Client: The target is a thioesterase domain-containing protein: MPADKLAADKLKADGWKIAETTGFLSLIGPLWERLKDGSLELALITEDKHHNRRGLVQGGVIMTFADRACGMAARFVSGKPTLATVQLDTHFVEAGKIGEILTTRPRVVRSTRSLIFITTEVTVEKRCIAMANGVFKILKTES

The starting binder is: SLAERYMREAVRLFVELAQSAAEHGQEVLTPEERRLLQEGRARKLASAREAGLSEREAFIRLAQAVGDALDAE

Predicted complex (target, then binder):
Amino acid sequence: MPADKLAADKLKADGWKIAETTGFLSLIGPLWERLKDGSLELALITEDKHHNRRGLVQGGVIMTFADRACGMAARFVSGKPTLATVQLDTHFVEAGKIGEILTTRPRVVRSTRSLIFITTEVTVEKRCIAMANGVFKILKTES
Amino acid sequence: SLAERYMREAVRLFVELAQSAAEHGQEVLTPEERRLLQEGRARKLASAREAGLSEREAFIRLAQAVGDALDAE
Repeated sequence: MPADKLAADKLKADGWKIAETTGFLSLIGPLWERLKDGSLELALITEDKHHNRRGLVQGGVIMTFADRACGMAARFVSGKPTLATVQLDTHFVEAGKIGEILTTRPRVVRSTRSLIFITTEVTVEKRCIAMANGVFKILKTES
Repeated sequence: SLAERYMREAVRLFVELAQSAAEHGQEVLTPEERRLLQEGRARKLASAREAGLSEREAFIRLAQAVGDALDAE
């Protein structure tokens, strides 16, 4: 769609790159990522495939977006590729509208040998549409 | 249709992700990790009620308390 192309061009101009994904994330995607001022950010251009029955962004899309962003930050800070989401508390504040660009910048609150605690907000420009708090378990290889 | 197929696939994968997280929550945590997280969640709820803390501040307190306990071992 022409609007999606315009949004993609704007993201590219702002230093965003399409993240590599497979499976379910590719169905939701493309997801966009960038590293700005030492912080990982994720973006999603919302399209018709993301709508709910009322024409708004489906809550599961927002939850998946937040989970992926928090997981990326957890992998980045831990250096470990294998993590499991233990907890993701998502609070929906406002509806997202199709055509809007979701962005999120997860913040690592605490990192330990086994658990990583991350908080994030999902925003459209300056408007917060959801908040998420996640706990991630670093999966150990057998020793 | 494409939209219908997409919706069914998205729901199926979402259910699988949620089921996997529940299974991992039960099996990937040590008993101590599970206990500390359960106690931390109870404290987070209590803190929000008593102090009027935001969800983020309450979560930060949970993360620090659980992390401190884990690191002390």

Consultant: All structures and changes in binding here are predictions, not measurements.

Client: What does Glu55Arg do, in the binder's third helix?

Consultant: It is predicted to be harmless, but no improvement. Both side chains rest against target His91. Arginine adds a salt bridge to target Asp89, while binder Leu62 loses contact with target Phe117, so gain and loss may cancel. The starting design remains the current lead.

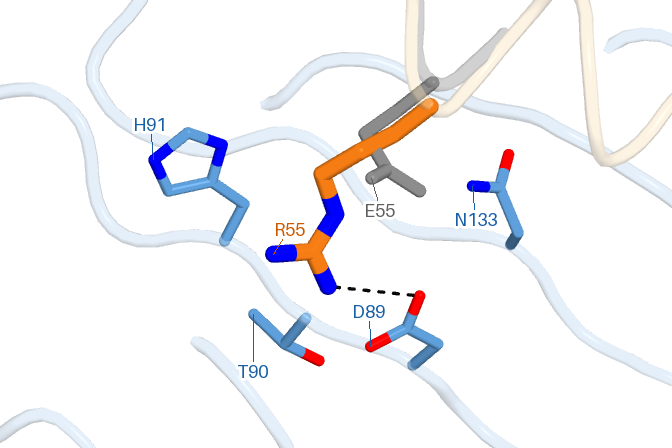
Glu55Arg, with the old side chain gray, the new one orange, and target Asp89, Thr90, His91 and Asn133 blue. Here and below, any dashes link polar atoms that lie close in one sampled model; only those that persist from model to model count as bonds in the text.

Client: And Phe59Asn, in the same helix?

Consultant: That is expected to reduce affinity. The ring lies across the target's strands, touching Val109, Phe117, Ile118, Thr119, Asn133 and Val135. With asparagine, the binder has no reliable placement. A small polar side chain probably cannot cover this largely hydrophobic patch.

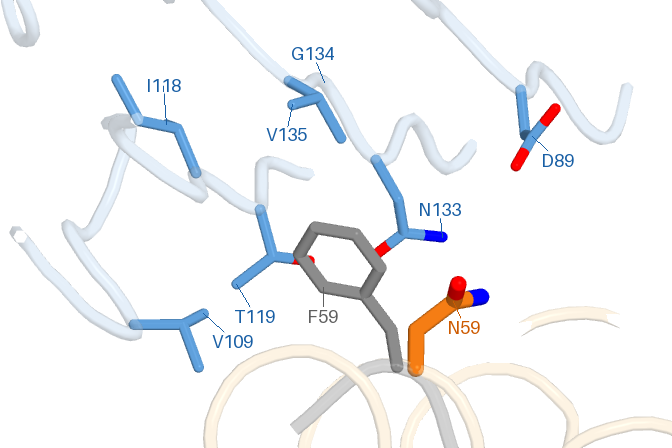
Phe59Asn, with target residues including Val109, Ile118 and Val135.

Client: What about Phe59Met?

Consultant: The predicted effect is negative. Methionine is hydrophobic, yet no dependable binding arrangement emerges. This suggests that the patch needs the ring's broad, rigid shape too.

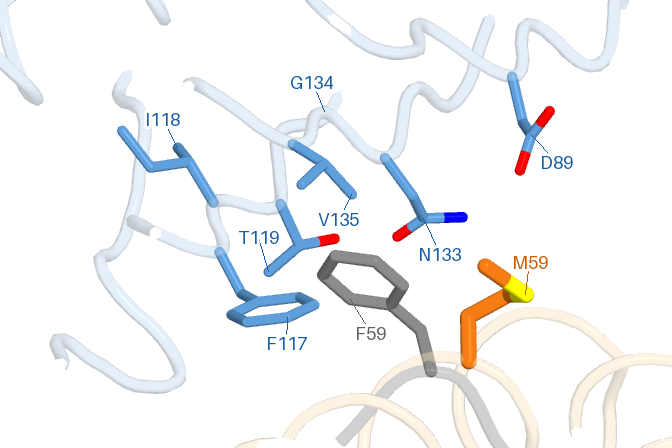
Phe59Met near target Phe117, Thr119 and Val135.

Client: How does Glu55Ser with Ala63Arg fare?

Consultant: This third-helix pair is predicted to be harmful. In the current lead, Glu55 touches target His91 and Ala63 sits against target Val109 and Phe117; the mutant's position is uncertain. A long, charged arginine may fit that nonpolar spot badly, though neither mutation is tested alone.

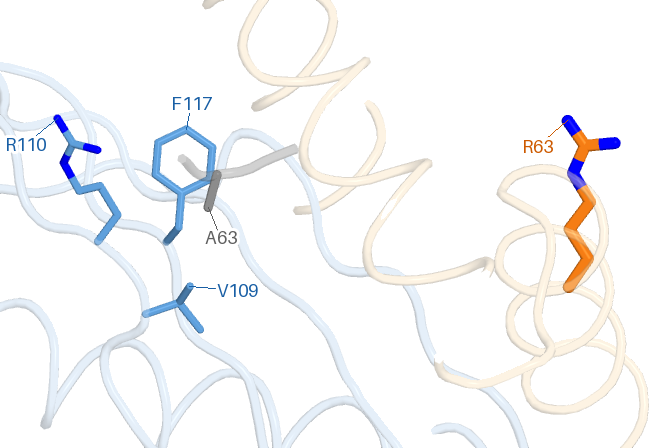
Ala63Arg laid onto the earlier design's pose, with target Val109, Arg110 and Phe117.

Client: What happens with Leu17Ala, in the first helix?

Consultant: Predicted affinity is about unchanged. Neither residue touches the target consistently. Binder Tyr6 and Leu13 lose their respective contacts with target Leu27 and Phe24, which suggests those contribute little. The mutation is not kept.

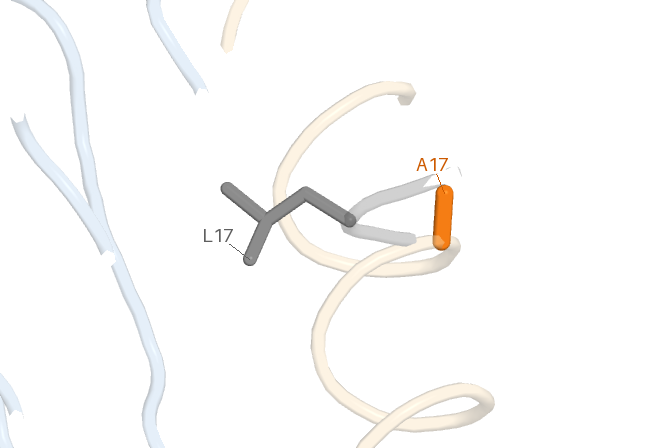
Leu17Ala, with the old binder laid onto the new pose and no target residue close enough to draw.

Client: And Leu17Glu together with Phe59Arg?

Consultant: They are expected to reduce affinity. No convincing complex forms in the model. Binder Leu17 has no steady contact to lose, so replacing the Phe59 ring with a charge on the hydrophobic patch is the likelier cause, although the effects are not separated.

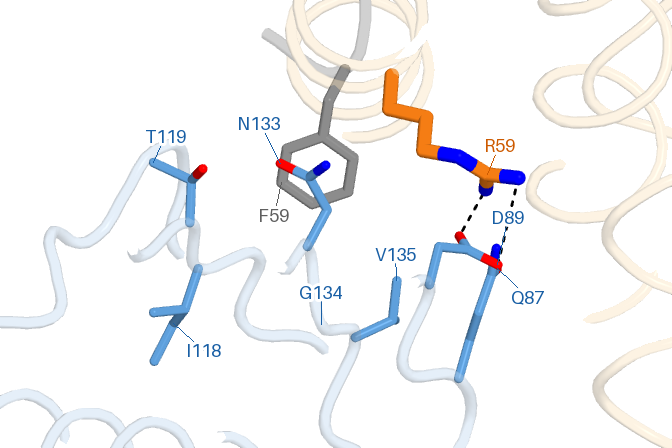
Phe59Arg near target Asp89, Ile118, Thr119 and Val135.

Client: What about Ala22Asp in the first helix, with Glu73Gln at the binder's C-terminus?

Consultant: The pair is predicted to be helpful. Binder position 22 has no steady contact before or after, and Gln73 only grazes target Arg113, where glutamate had no regular partner. Meanwhile, binder Tyr6 and Val28 lose their packing against target Leu27 and Leu139, and binder Arg41 loses its hydrogen bond to target Gln87. These contacts do not explain the gain, and neither mutation can take sole credit. Both are carried into the current lead.

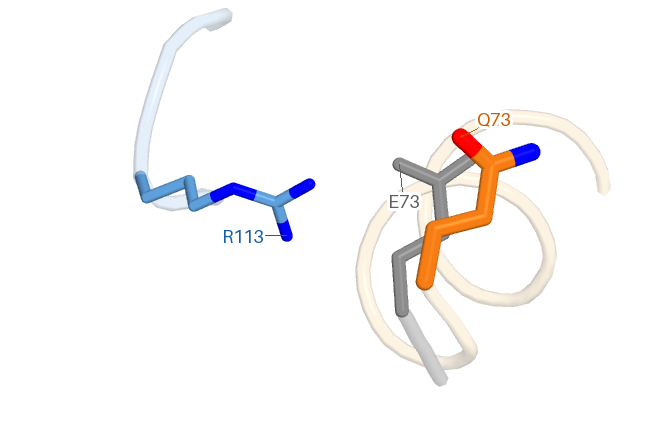
Glu73Gln beside target Arg113.

Client: What does Arg41Trp do, in the second helix?

Consultant: It is expected to enhance affinity greatly. In the current lead, Arg41 has no steady partner, whereas tryptophan lies against Gln87 and Asp89 on a target strand. Its broad, rigid ring plausibly covers that surface better than a flexible arginine, since even polar side chains offer carbon atoms for packing.

The binder also shifts. Its Phe14 now meets target Phe117, and its Leu17 and Ala18 meet target Leu115. In this arrangement, binder Asp22 forms salt bridges with target Arg113 and Lys140. In exchange, binder Val28 and Glu33 stop packing against target Lys137, and Glu33 loses a hydrogen bond to target Ser114. The benefit may therefore come partly from the new fit of the first helix. This mutant becomes the current lead.

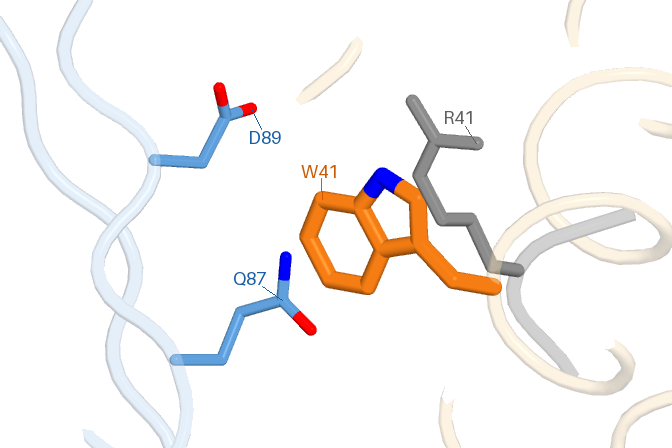
Arg41Trp with target Gln87 and Asp89.

Client: How about Ile60Arg and Leu70Thr, both in the third helix?

Consultant: The predicted effect is strongly negative. Binder Ile60 touches target Val109, and binder Leu70 touches target Thr112, but the mutant cannot be placed reliably. Both mutations make a hydrophobic contact residue more polar, and either could be responsible.

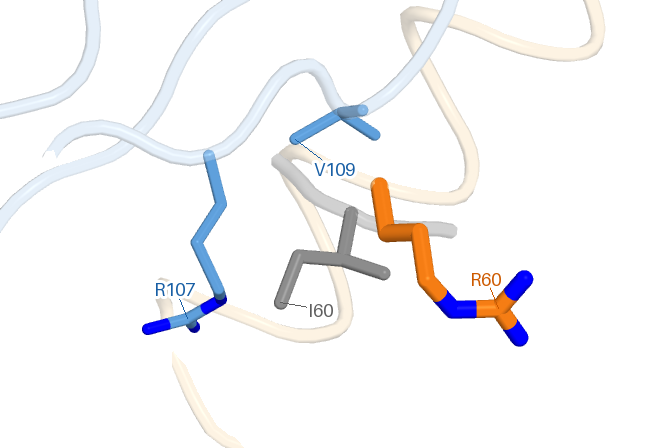
Ile60Arg beside target Arg107 and Val109.

Client: And Ala63Tyr with Leu70His?

Consultant: That combination is predicted to be very harmful. Tyrosine keeps alanine's contact with target Phe117 but trades target Val109 for Val135. Histidine merely brushes target Thr112 and Arg113, where leucine rested against Thr112. Binder Phe14 loses target Phe117, although binder Asp22 gains a hydrogen bond to the backbone of target Ser114. The bulky tyrosine may disturb the close fit, but the histidine could also contribute.

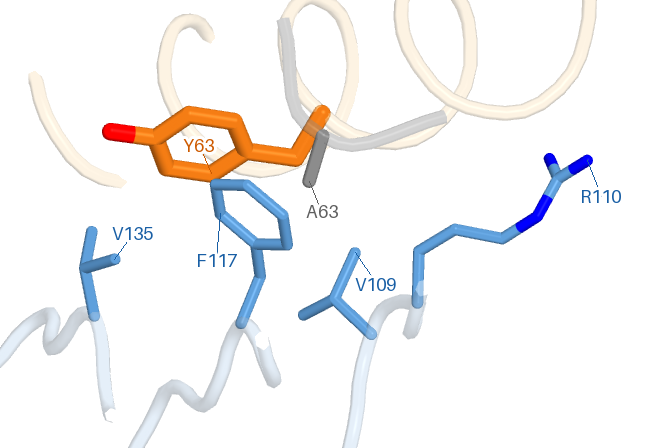
Ala63Tyr with target Val109, Arg110, Phe117 and Val135.

Client: What does Glu33Asp do, in the second helix?

Consultant: It is expected to reduce affinity sharply. Glutamate forms a salt bridge with target Lys137; aspartate still touches that lysine but loses the bridge, probably because it is one carbon shorter. Binder Ala21 also loses target Lys137, binder Asp22 its bridge to target Arg113, and binder Trp41 its contact with target Gln87. A new backbone hydrogen bond from binder Leu17 to target Lys137 and a salt bridge from binder Lys44 to target Asp89 apparently do not compensate.

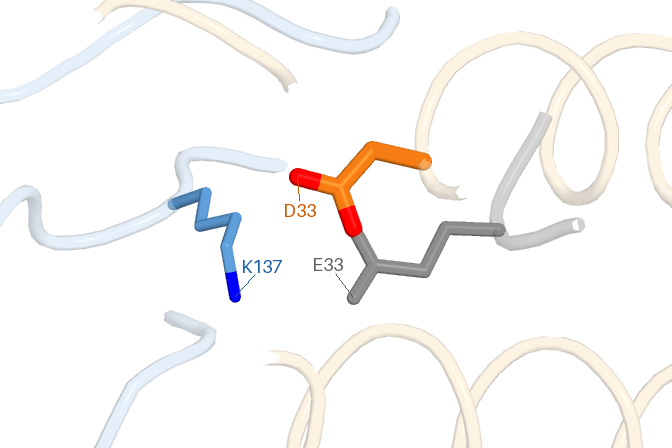
Glu33Asp beside target Lys137.

Client: What about Ala21Gln in the first helix, with Arg56Glu in the third?

Consultant: Here the predicted effect is negative. Binder Arg56 makes a hydrogen bond to target Thr119 and a salt bridge to target Glu121, despite lying near target Arg107. Glutamate loses both and puts a like charge beside Glu121. Binder Gln21 lacks alanine's contact with target Lys137, which binder Leu29 now touches. Binder Asp22 also loses its bridge to target Arg113, and binder Phe59 its contact with target Thr119. Charge repulsion is a plausible cause, but it is not isolated.

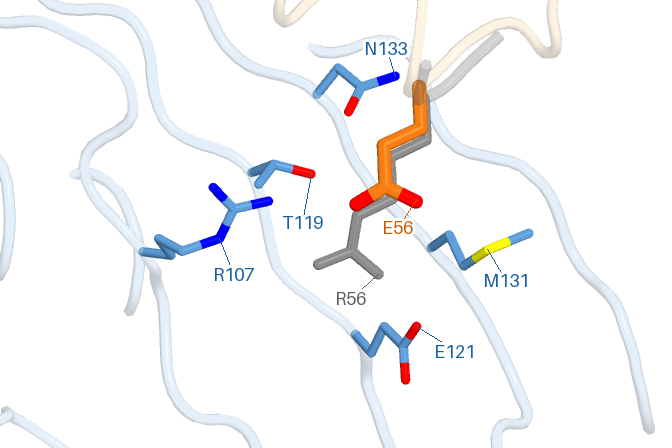
Arg56Glu near target Arg107, Thr119 and Glu121.

Client: And Glu55Ile with Ile60Glu?

Consultant: Together they are predicted to be very harmful. The mutant has no trustworthy placement. Removing binder Glu55 should relieve repulsion from target Asp89, but the other mutation puts a charge where isoleucine met hydrophobic target Val109. That loss may dominate, though the pair cannot establish it.

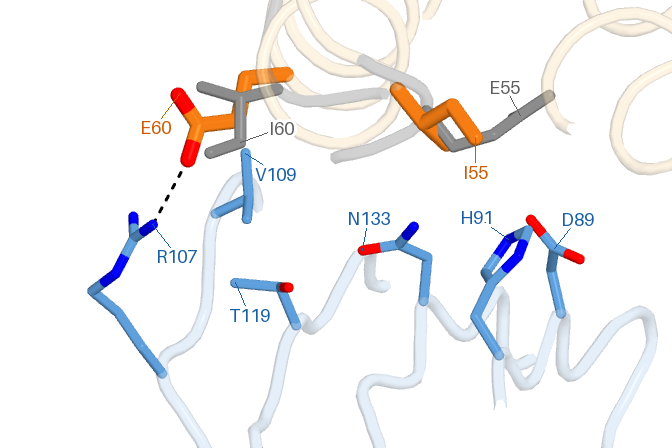
Glu55Ile and Ile60Glu, with target residues including Asp89, His91 and Val109.

Client: How does Ala63Leu fare on its own?

Consultant: It is expected to reduce affinity greatly. Leucine touches target Val109 and Phe117 just as alanine does, but contacts change elsewhere. Binder Ala18 leaves target Leu115, binder Glu33 loses its bridge to target Lys137, and binder Gln64 loses its backbone hydrogen bond to target Arg110. New contacts with target Ser114 and Thr119 do not appear to make up for this. The likely lesson is that this spot has little room, even for a hydrophobic side chain.

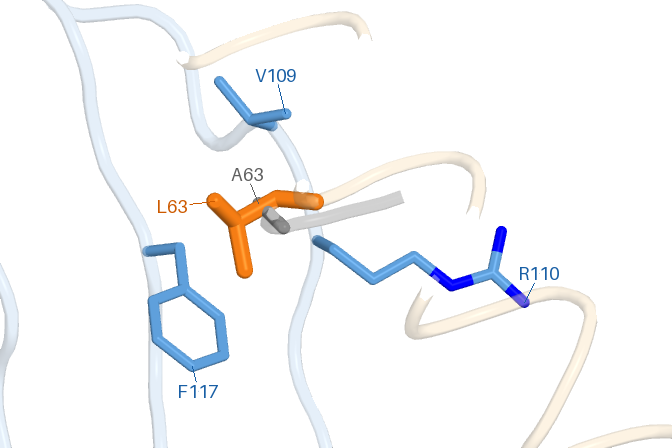
Ala63Leu with target Val109, Arg110 and Phe117.

Client: What happens with Phe14Gln, in the first helix?

Consultant: The predicted effect is large and negative. The ring's contact with target Phe117 gives way to a hydrogen bond with target Asp67, and the binder moves. Its Leu17 and Ala18 leave target Leu115 and its Ala21 leaves target Lys137, while its Val28 and Glu33 regain some earlier contacts. The ring seems to help seat the first helix.

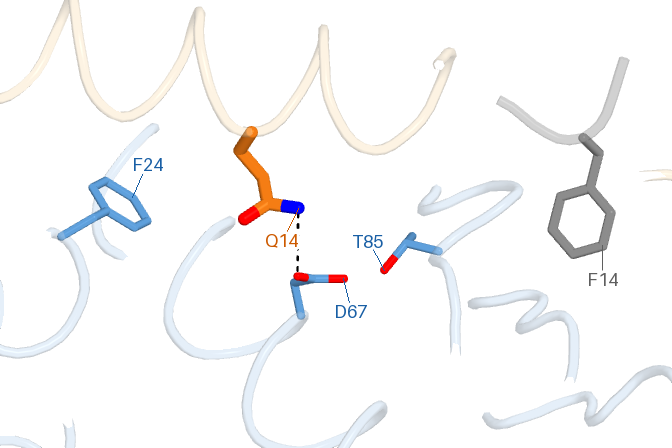
Phe14Gln, with the old binder laid onto the new pose, near target Phe24, Asp67 and Thr85.

Client: And Glu27Lys, in the loop after the first helix, with Phe59Leu?

Consultant: This mutant is predicted to be very harmful to binding. In the current lead, Glu27 makes a backbone hydrogen bond to target Lys137 and Phe59 covers the patch around target Phe117; afterwards, the binder's position is unresolved. Lysine may be repelled by Lys137, and leucine may cover too little surface, but their shares are unknown.

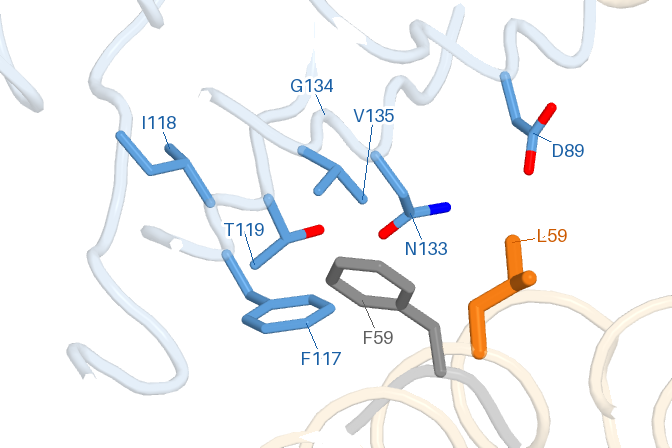
Phe59Leu near target Phe117, Ile118, Thr119 and Asn133.

Client: What about Asp22Lys with Phe59Ile?

Consultant: They are expected to reduce affinity substantially. Again, no reliable complex emerges. Lysine puts a positive charge where aspartate paired with target Arg113 and Lys140, while branched isoleucine lacks the flat face that lay on the target's strands. Either change could account for the result.

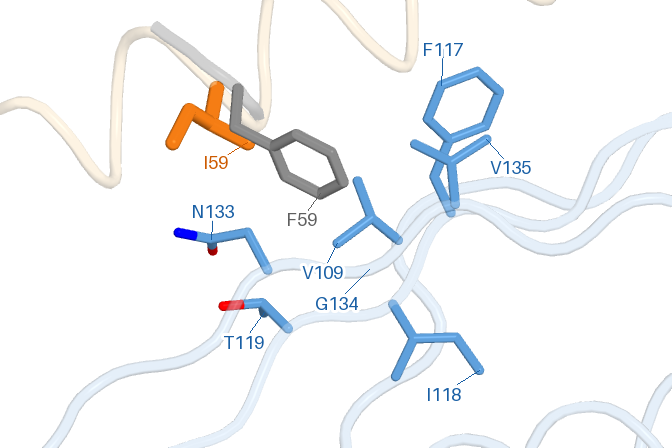
Phe59Ile near target Val109, Phe117, Thr119 and Val135.

Client: Which design comes out best overall?

Consultant: The one carrying Ala22Asp, Arg41Trp and Glu73Gln. It is predicted to bind far better than the start, with a confidently modelled interface.

Its sequence is: SLAERYMREAVRLFVELAQSADEHGQEVLTPEERRLLQEGWARKLASAREAGLSEREAFIRLAQAVGDALDAQ

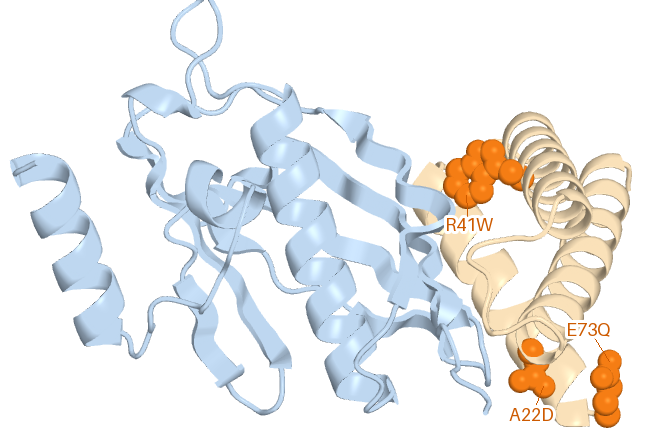
The whole final complex, with the target pale blue, the binder pale orange, and the side chains from Ala22Asp, Arg41Trp and Glu73Gln as orange spheres.

Client: So what does this target want from a binder?

Consultant: The predictions favor aromatic side chains against the target's strands: binder Phe59 on the patch around target Phe117, binder Phe14 on that same residue, and binder Trp41 over target Gln87 and Asp89. They also favor a small alanine at binder position 63. Hydrophobic residues at binder positions 60 and 70 look useful, though that evidence comes only from paired mutations.

Around this core, the models favor complementary charges with enough reach. Binder Glu33 pairs with target Lys137, binder Asp22 with target Arg113 and Lys140, and binder Arg56 with target Glu121; of these, only Glu33 is changed on its own. Binder Asp68 and Asp71 pair with target Arg110 but remain untested.

The predictions argue against replacing the phenylalanines at binder positions 14 and 59, enlarging its Ala63, shortening its Glu33 and, more tentatively, reversing the charges at its positions 22 and 56.